Side-chain replacements in a nanobody against a Deinococcus alpha/beta fold hydrolase

The starting design is a 125-residue nanobody (VHH), modelled with all three CDR loops against an alpha/beta fold hydrolase from Deinococcus, or possibly one domain of it. All structures and binding effects here come from computation, not experiment.

Target sequence: MQPGKRSTTLLAGLTLSLLGTALAGGSTDTVGAQEGFLDVNGARIHYVSVGQGTPMLLLHGYPLSGELFSRNRAALAAAGYRVITIDHRGYGQSVAPASDPGSLQTYASDALAVMDQLKVPKAIIGGMSMGGPIVFEMYRTAPQRFMGMILIDTIA

Starting nanobody: QVQLVETGGGLVQAGGSLRLSCAASGRSISMLVVAWFRQAPGTEREFVALILPDGSTEYADSVKGRFVISRDNDKNMAYLQMNSLKSEDTAIYYCGASSIFLPDLFSDASRWAYWGQGTQVTVSS

Predicted structure:
């Protein structure tokens, strides 16, 4: 069976915005596109997933957001990766609970929980700059979740 | 982008110790995984040890408990302390580096982007 295409059909309000971007066609940055919010560890975490294939999770550094990777998602998706980015709790569109605004351990736990909710048991995991320590913490606590690790000094 | 230069090789008696140094230039190693590989005549490069930027390490079974890899990001250096040396440790030792770490494939030398020229270690009986 060759599924060729993947589309997400959502509730009327959500599907209108996602359908408009995800199914526009003609651009590789719309293939398998998903965006939304996940409730993890008491936080509400914004994520973007583009593409189909080998999962790749990219973690932004302080004080940025997952939009740091916005131009890279399309290129990496075209290369055969499912590129997932998140905004850490309290950054970008993500919301941290007042009781736990964030820590290295919390950011790592959130990222692992996002992988669980997106049904990604293993991924290539990368971090830019201060995102690197979060990747190291994820590796320390859950090395079995890593296909590989990418350490990024700067993004052009 | 990064140049790596190994030093500290030489002739040592079995049971002795030797410390190798890997000096990096052109780029900081603070976001690079650093490894040591070795190659005896007629063999492929063999993984010895690696160290992640946070200090986490992996060792080949043949050297575990005898060799210690370390790094000093401020000095842009990595080291391999080799204790209880055996004749089978005789090889050219290479320092390697990469911004990519593959937990299932790190022993494959082709997965490493940067290499030094190597330093000879000879262990006599």
């Amino acid at each position: 069976m060759q599924p060729g295409k993947r589309s997400t059909t959502l509730l009327a309000g959500l599907t209108l915005s996602l359908l408009g971007t995800a199914l526009a066609g003609g651009s590789t940055d719309t293939v398998g596109a998903q965006e939304g919010f996940l409730d993890v560890n008491g936080a509400r975490i914004h994520y973007v997933s583009v593409g189909q294939g080998t999962p790749m999770l990219l973690l932004h550094g302080y004080p940025l957001s997952g939009e740091l990777f916005s131009r890279n998602r399309a290129a990496l998706a075209a290369a055969g990766y499912r590129v997932i980015t998140i905004d850490h709790r309290g950054y970008g569109q993500s919301v941290a609970p007042a009781s736990d605004p964030g820590s290295l351990q919390t950011y790592a736990s959130d990222a692992l929980a996002v992988m669980d909710q997106l049904k990604v048991p293993k991924a290539i995991i990368g971090g830019m700059s201060m995102g690197g320590p979060i990747v190291f913490e994820m590796y320390r606590t859950a090395p079995q979740r890593f296909m590989g690790m990418i350490l990024i000094d700067t993004i052009a | 982008q990064v140049q790596l230069v190994e030093t500290g090789g030489g002739l040592v008696q079995a049971g002795g110790s030797l410390r190798l140094s890997c000096a990096a230039s052109g780029r900081s190693i603070s976001m690079l995984v650093v490894a040591w590989f070795r190659q005896a005549p007629g063999t492929e490069r063999e993984f010895v040890a690696l160290i992640l930027p946070d200090g986490s390490t992996e060792y080949a079974d043949s050297v575990k408990g005898r060799f210690v890899i370390s790094r000093d990001n401020d000095k842009n250096m990595a080291y391999l302390q080799m204790n209880s040396l055996k004749s089978e440790d005789t090889a050219i030792y290479y320092c390697g580096a990469s911004s990519i770490f593959l937990p299932d494939l790190f022993s494959d030398a082709s997965r490493w982007a940067y290499w030094g020229q190597g330093t000879q270690v000879t262990v006599s009986s």

Numbering runs sequentially along each chain, with no antibody scheme applied. The binder's CDR3 lies along a target strand, where Ser99 and Phe101 make backbone hydrogen bonds to target Leu151 and Met149. Binder Phe101 also packs against target Tyr139 and Met149, and binder Asp104 forms a salt bridge with target Lys122. In CDR2, Leu52, Pro53 and Asp54 cover a target helix bearing Phe136 and Tyr139. In CDR1, Met31 rests on target Leu151 and Asp153, and Arg27 pairs with that aspartate. Each mutant is built from, and compared with, the best design so far, called the parent.

Mutant 1. Arginine 111 to asparagine, when placed in the parent, leaves predicted binding about where it was. Neither side chain makes a lasting contact with the target from this CDR3 position, which probably explains why losing the length and positive charge matters so little. The starting design remains the parent.

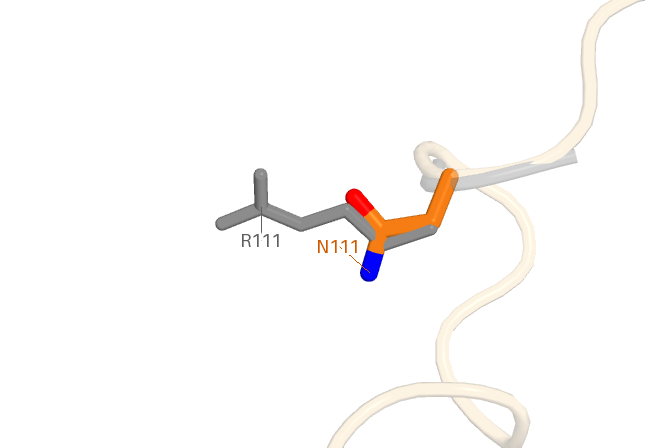
Arginine 111 to asparagine, with the old side chain gray and the new one orange; target residues, blue in the close-ups, are too distant to be drawn here. The close-ups each come from a single predicted structure, whose polar contacts are dashed; the description keeps to bonds found in a majority of the models.

Mutant 2. The phenylalanine 101 to methionine variant is predicted to be a far weaker binder than the parent. The ring of Phe101 lies against target Tyr139 and Met149, while the mutant cannot be placed on the target with confidence. Methionine is still hydrophobic, so the loss suggests that this site needs a flat, rigid ring. Phe101 stays.

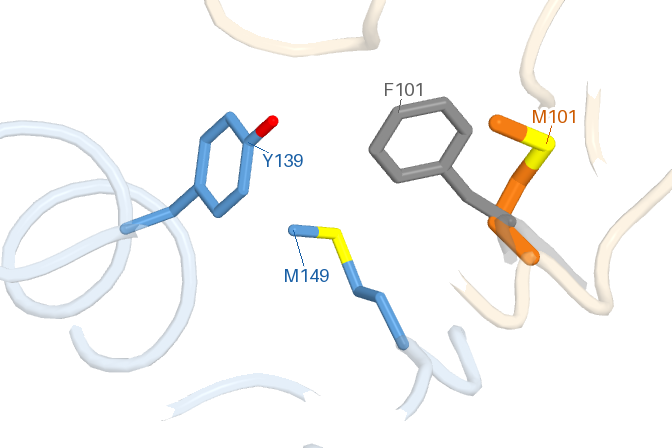
Phenylalanine 101 to methionine, with target Tyr139 and Met149.

Mutant 3. If the binder takes on arginine 27 to leucine, methionine 31 to leucine and phenylalanine 101 to isoleucine, its engagement with the target will likely be severely impaired. No reliable binding mode emerges. The set removes the charge that pairs with target Asp153, reshapes the side chain on target Leu151 and takes away the ring beside target Tyr139. Mutant 2 suggests that losing the ring could be enough, but the three effects cannot be separated. None is kept.

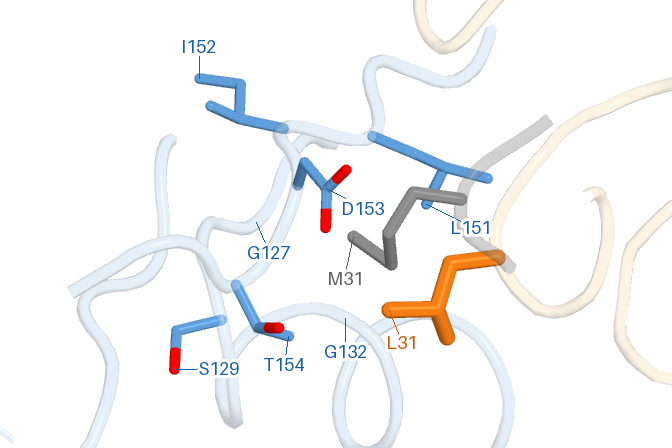
Methionine 31 to leucine, with nearby target residues including Ser129, Gly132, Leu151 and Asp153.

Mutant 4. Here is what serine 99 to methionine does in the model: it lowers affinity sharply. Ser99 hydrogen-bonds to target Leu151 through its backbone, and the mutant has no dependable pose. Methionine has the same backbone groups, so its bulk may be what keeps the chains from pairing closely. The serine is retained.

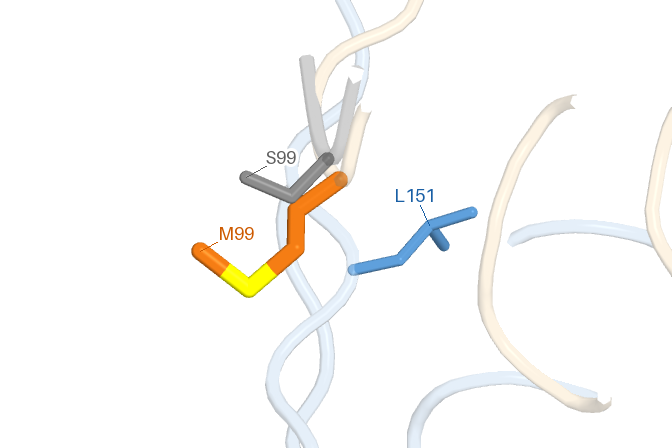
Serine 99 to methionine, with target Leu151.

Mutant 5. Proline 103 to isoleucine shifts predicted binding very unfavorably. Pro103 only grazes target Tyr139, Phe146, Met147 and Gly148, yet without it the binder's position becomes uncertain. Such light contacts hardly explain the loss. Proline restricts the backbone, and it may be holding CDR3 in shape. The parent is unchanged.

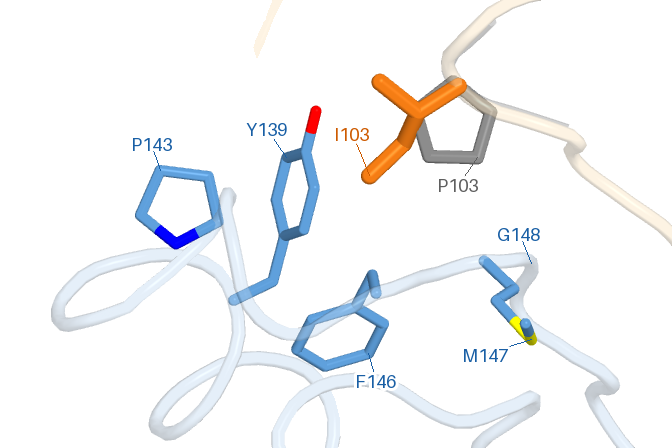
Proline 103 to isoleucine, with target Tyr139, Pro143, Phe146, Met147 and Gly148.

Mutant 6. Built from the same parent, the phenylalanine 101 to threonine variant is computed to bind far more weakly. The packing on target Tyr139 and Met149 gives way to an unresolved pose. Threonine is short and partly polar, and probably covers little of the surface that the ring buries. It is set aside.

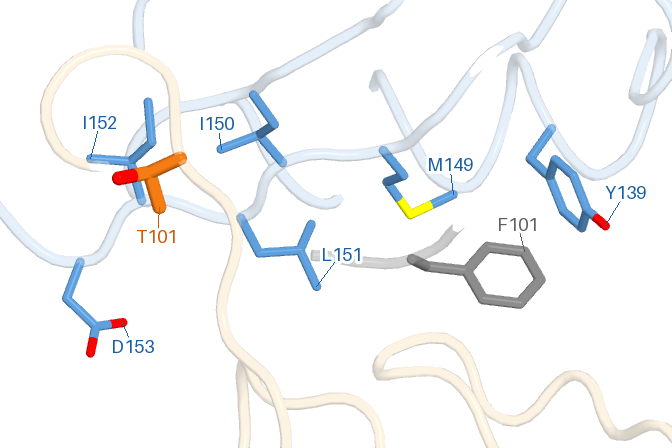
Phenylalanine 101 to threonine, with target Tyr139 and the stretch from Met149 to Asp153.

Mutant 7. With methionine 31 to arginine, engagement with the target is expected to be greatly impaired. Met31 packs against target Leu151 and Asp153. An arginine could in principle pair with the aspartate, but no trustworthy complex is found. Binder Arg27 already serves that charge, and burying another beside a leucine is probably costly. Met31 stays.

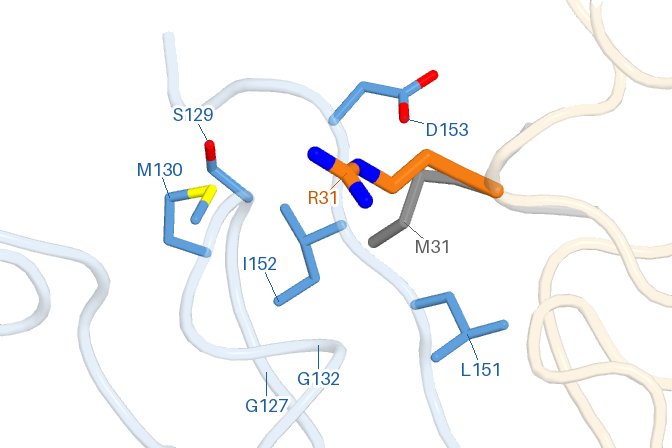
Methionine 31 to arginine, with nearby target residues including Ser129, Gly132, Leu151 and Asp153.

Mutant 8. Alanine 113 to glutamine raises predicted affinity. The alanine has no steady contact, whereas the longer, polar glutamine just reaches Thr8 and Ala12 in the target's N-terminal helix. Elsewhere, binder Met31 gains packing on target Ser129 and Gly132, and the salt bridge from binder Asp104 to target Lys122 is lost. The glutamine's own contact is so light that the benefit may come from a change in how the binder sits. This mutant becomes the parent.

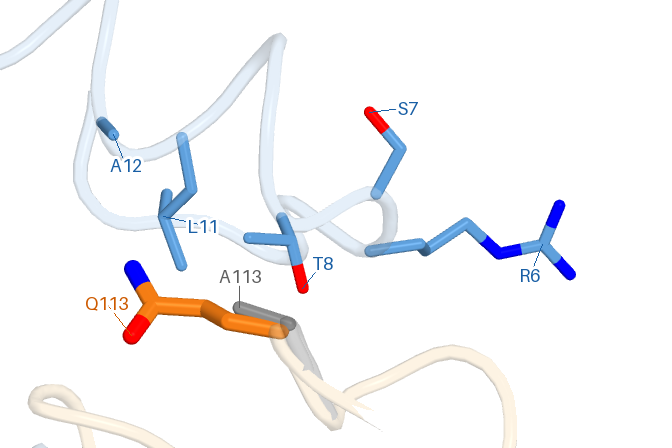
Alanine 113 to glutamine, with target Arg6, Ser7, Thr8, Leu11 and Ala12.

Mutant 9. Phenylalanine 101 to tyrosine, placed in the new parent, shifts modelled binding unfavorably. The tyrosine keeps the packing on target Tyr139 and Met149 and the backbone bond to Met149. It also adds a hydrogen bond to Tyr139, but the pose moves. Accommodating the hydroxyl may cost more than that bond returns. Keeping a ring appears less damaging than losing it, but Phe101 is retained.

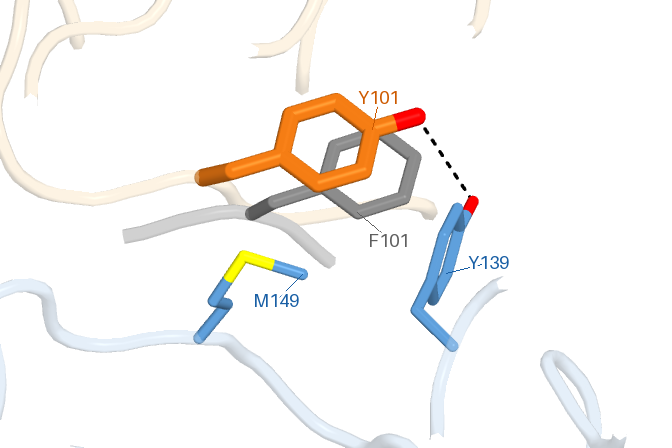
Phenylalanine 101 to tyrosine, with target Tyr139 and Met149.

Mutant 10. The variant combining leucine 105 to glutamate, serine 107 to alanine and arginine 111 to asparagine is predicted to be a stronger binder than the parent. Glu105 packs on target Gly4, where the leucine had no lasting partner, and Asn111 rests on target Thr8, where the arginine only brushed target Lys5. Position 107 has no steady contact before or after. Binder Ile100 and Leu102 gain packing on target Ala12 and Thr8 respectively, and the Asp104 salt bridge returns.

A less positive CDR3 may suit a target segment that carries Lys5 and Arg6. However, Asn111 alone was neutral in the starting design, and no single replacement can be credited. All three pass into the new parent.

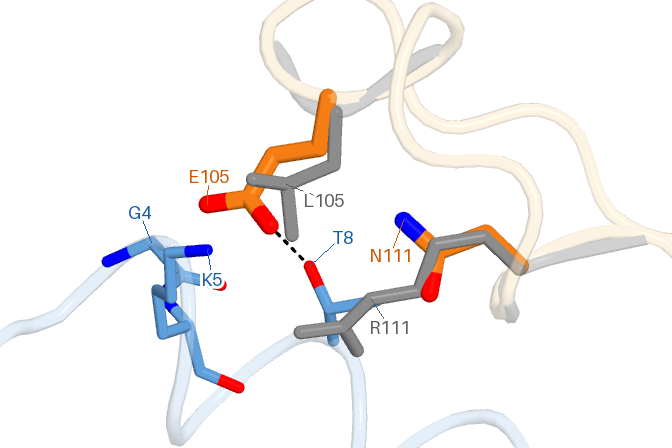
Arginine 111 to asparagine and leucine 105 to glutamate, with target Gly4, Lys5 and Thr8.

Mutant 11. If the binder takes on proline 103 to methionine, its engagement will likely be impaired. In this parent, Pro103 packs on target Tyr139. Methionine keeps that contact, adds packing on target Phe146 and Met147, and makes a backbone hydrogen bond to Met147. Meanwhile binder Phe101 loses target Tyr139, Leu102 loses target Thr8, and Asp104 loses target Lys122. The local gain seems to come at the expense of the surrounding loop, and the proline stays.

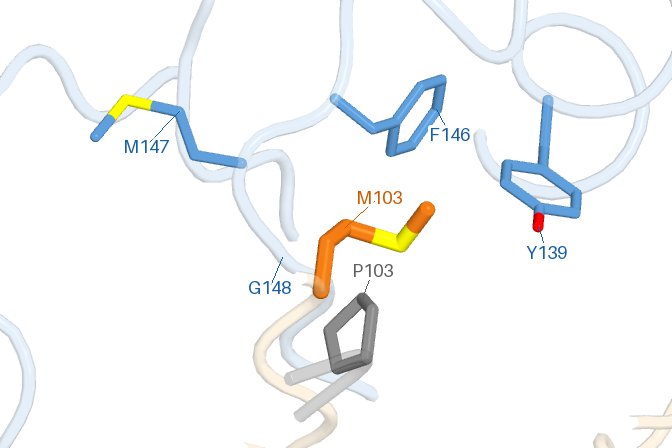
Proline 103 to methionine, with target Tyr139, Phe146, Met147 and Gly148.

Mutant 12. Proline 103 to leucine lowers computed affinity steeply. Leucine also packs on target Phe146 and Met147 and bonds to the Met147 backbone, but it gives up Tyr139. Binder Phe101, Leu102 and Asp104 suffer the same losses as in mutant 11, although Gln113 gains packing on target Ala12. Together with the isoleucine and methionine results, this suggests that proline's hold on the loop matters more than added hydrophobic surface. The replacement is dropped.

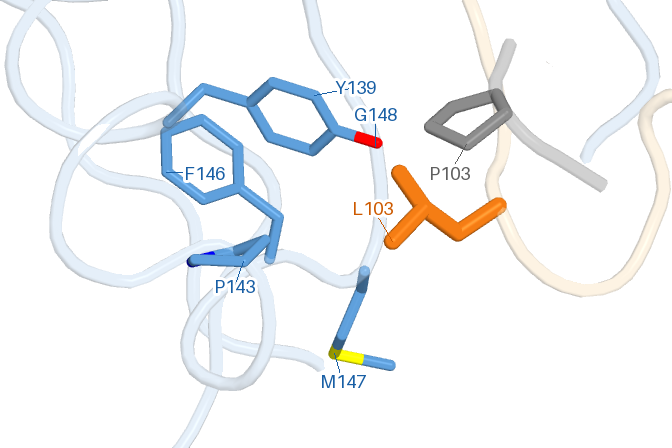
Proline 103 to leucine, with target Tyr139, Pro143, Phe146, Met147 and Gly148.

Mutant 13. Proline 53 to threonine, when placed in the parent, shifts predicted binding far in the unfavorable direction. This CDR2 proline sits against both Phe136 on the target helix and Leu151 on the target strand, and the mutant finds no convincing pose. Threonine brings a hydroxyl to a nonpolar site and frees the backbone, either of which could be responsible. Pro53 is kept.

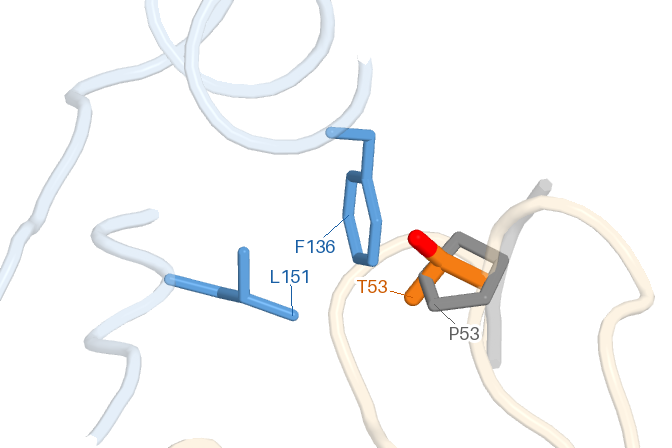
Proline 53 to threonine, with target Phe136 and Leu151.

Mutant 14. The aspartate 54 to methionine variant is modelled as a stronger binder than its parent. Asp54 lies against target Phe136, an aromatic ring that offers a carboxylate little compensation for lost water. Methionine keeps that contact and extends to target Tyr139. A flexible, uncharged side chain plausibly suits this aromatic face better, and the mutant becomes the parent.

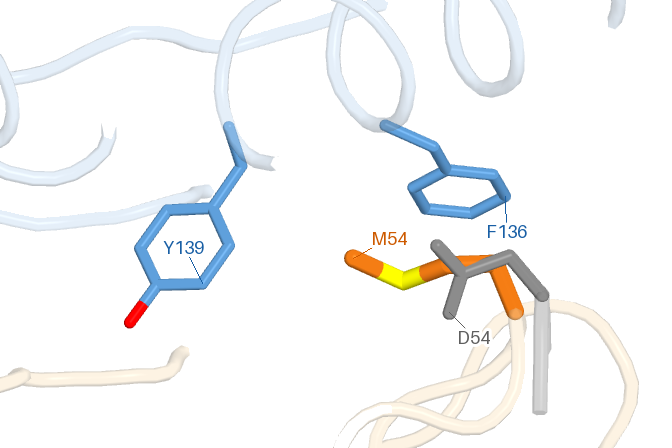
Aspartate 54 to methionine, with target Phe136 and Tyr139.

Mutant 15. With proline 53 to serine, the binder's engagement is expected to be badly impaired. Serine still touches target Phe136 but no longer packs on Leu151, and the distant salt bridge between binder Asp104 and target Lys122 disappears. As with threonine, a small polar residue seems unable to stand in for the compact, nonpolar ring. The parent stands.

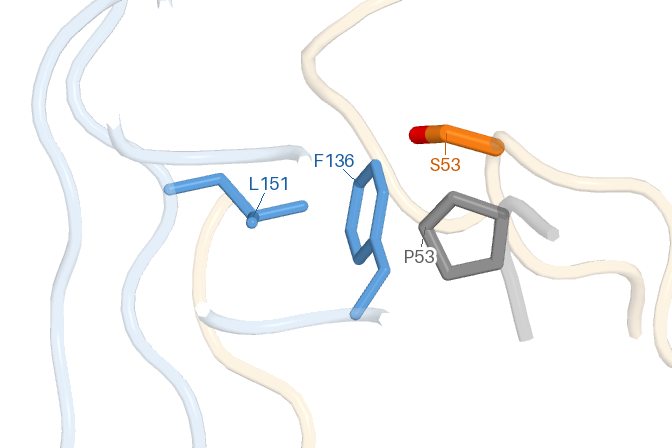
Proline 53 to serine, with target Phe136 and Leu151.

Mutant 16. Here is what proline 53 to leucine, proline 103 to threonine and asparagine 111 to tyrosine do together: they lower predicted affinity greatly. In the parent, Pro53 packs on target Phe136 and Leu151, Pro103 skims target Tyr139 and the residues around Met147, and Asn111 both packs on and hydrogen-bonds to target Thr8. The mutant cannot be reliably positioned. Removing both prolines is a plausible cause, given the single replacements, and the tyrosine's own effect remains unknown. None is carried forward.

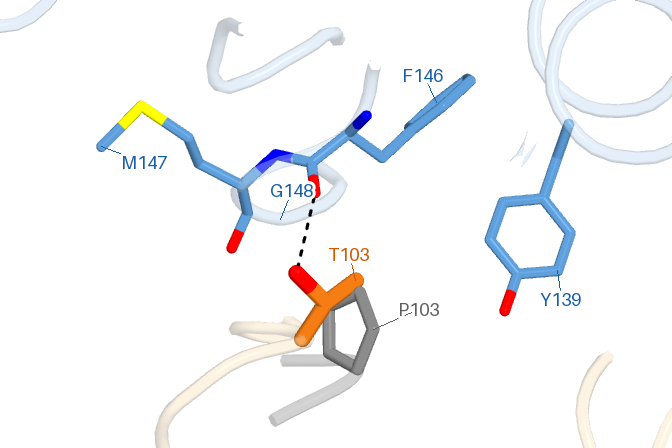
Proline 103 to threonine, with target Tyr139, Phe146, Met147 and Gly148.

Mutant 17. Isoleucine 100 to glutamine shifts computed binding very unfavorably. Ile100 packs on Leu11 in the target's N-terminal helix, whereas glutamine loses that contact and makes only a glancing one with target Met149. A polar amide is probably a poor fit among these hydrophobic side chains. Ile100 stays.

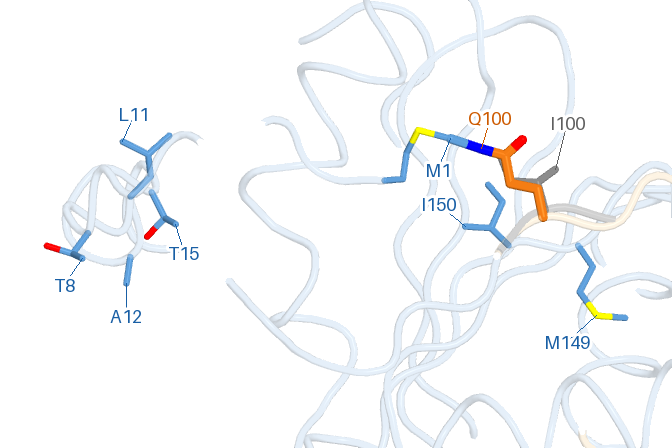
Isoleucine 100 to glutamine, with nearby target residues including Thr8, Leu11, Ala12 and Met149.

The best design overall is mutant 14, which differs from the start by Met54, Glu105, Ala107, Asn111 and Gln113. It is predicted to bind far better than the starting design, and its interface is modelled with confidence.

Final nanobody: QVQLVETGGGLVQAGGSLRLSCAASGRSISMLVVAWFRQAPGTEREFVALILPMGSTEYADSVKGRFVISRDNDKNMAYLQMNSLKSEDTAIYYCGASSIFLPDEFADASNWQYWGQGTQVTVSS

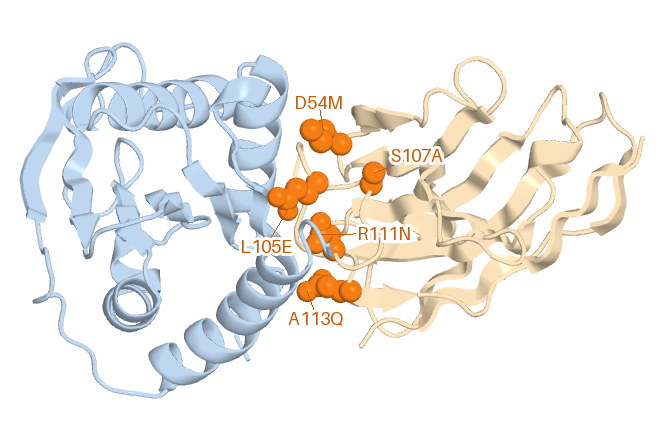
The final complex, with the target pale blue, the binder pale orange and the side chains that differ from the start as orange spheres.

For this target, the predictions favor a CDR3 paired backbone to backbone with the strand at Met149 and Leu151. On the binder, that goes with a small serine at 99, a hydrophobic isoleucine at 100 facing target Leu11, and phenylalanine at 101 against target Tyr139 and Met149. They also favor proline at binder positions 53 and 103, and uncharged, hydrophobic side chains such as Met31 and Met54 around target Phe136.

At the edges, the preferred model has binder Leu102 and Asn111 on the target's N-terminal helix, Arg27 paired with target Asp153, and Asp104 paired with target Lys122, although one predicted gain came despite losing that last pair. Glu105, Ala107 and Gln113 arrive with favorable mutants but have no firm contacts in the final model, so their roles are less certain.

The predictions disfavor bulk at binder position 99, a positive charge at 31, polar side chains at 53 or 100, and every tested substitute for Phe101 or Pro103. An extra hydrogen bond or packing contact is not expected to help if it displaces the rest of the interface.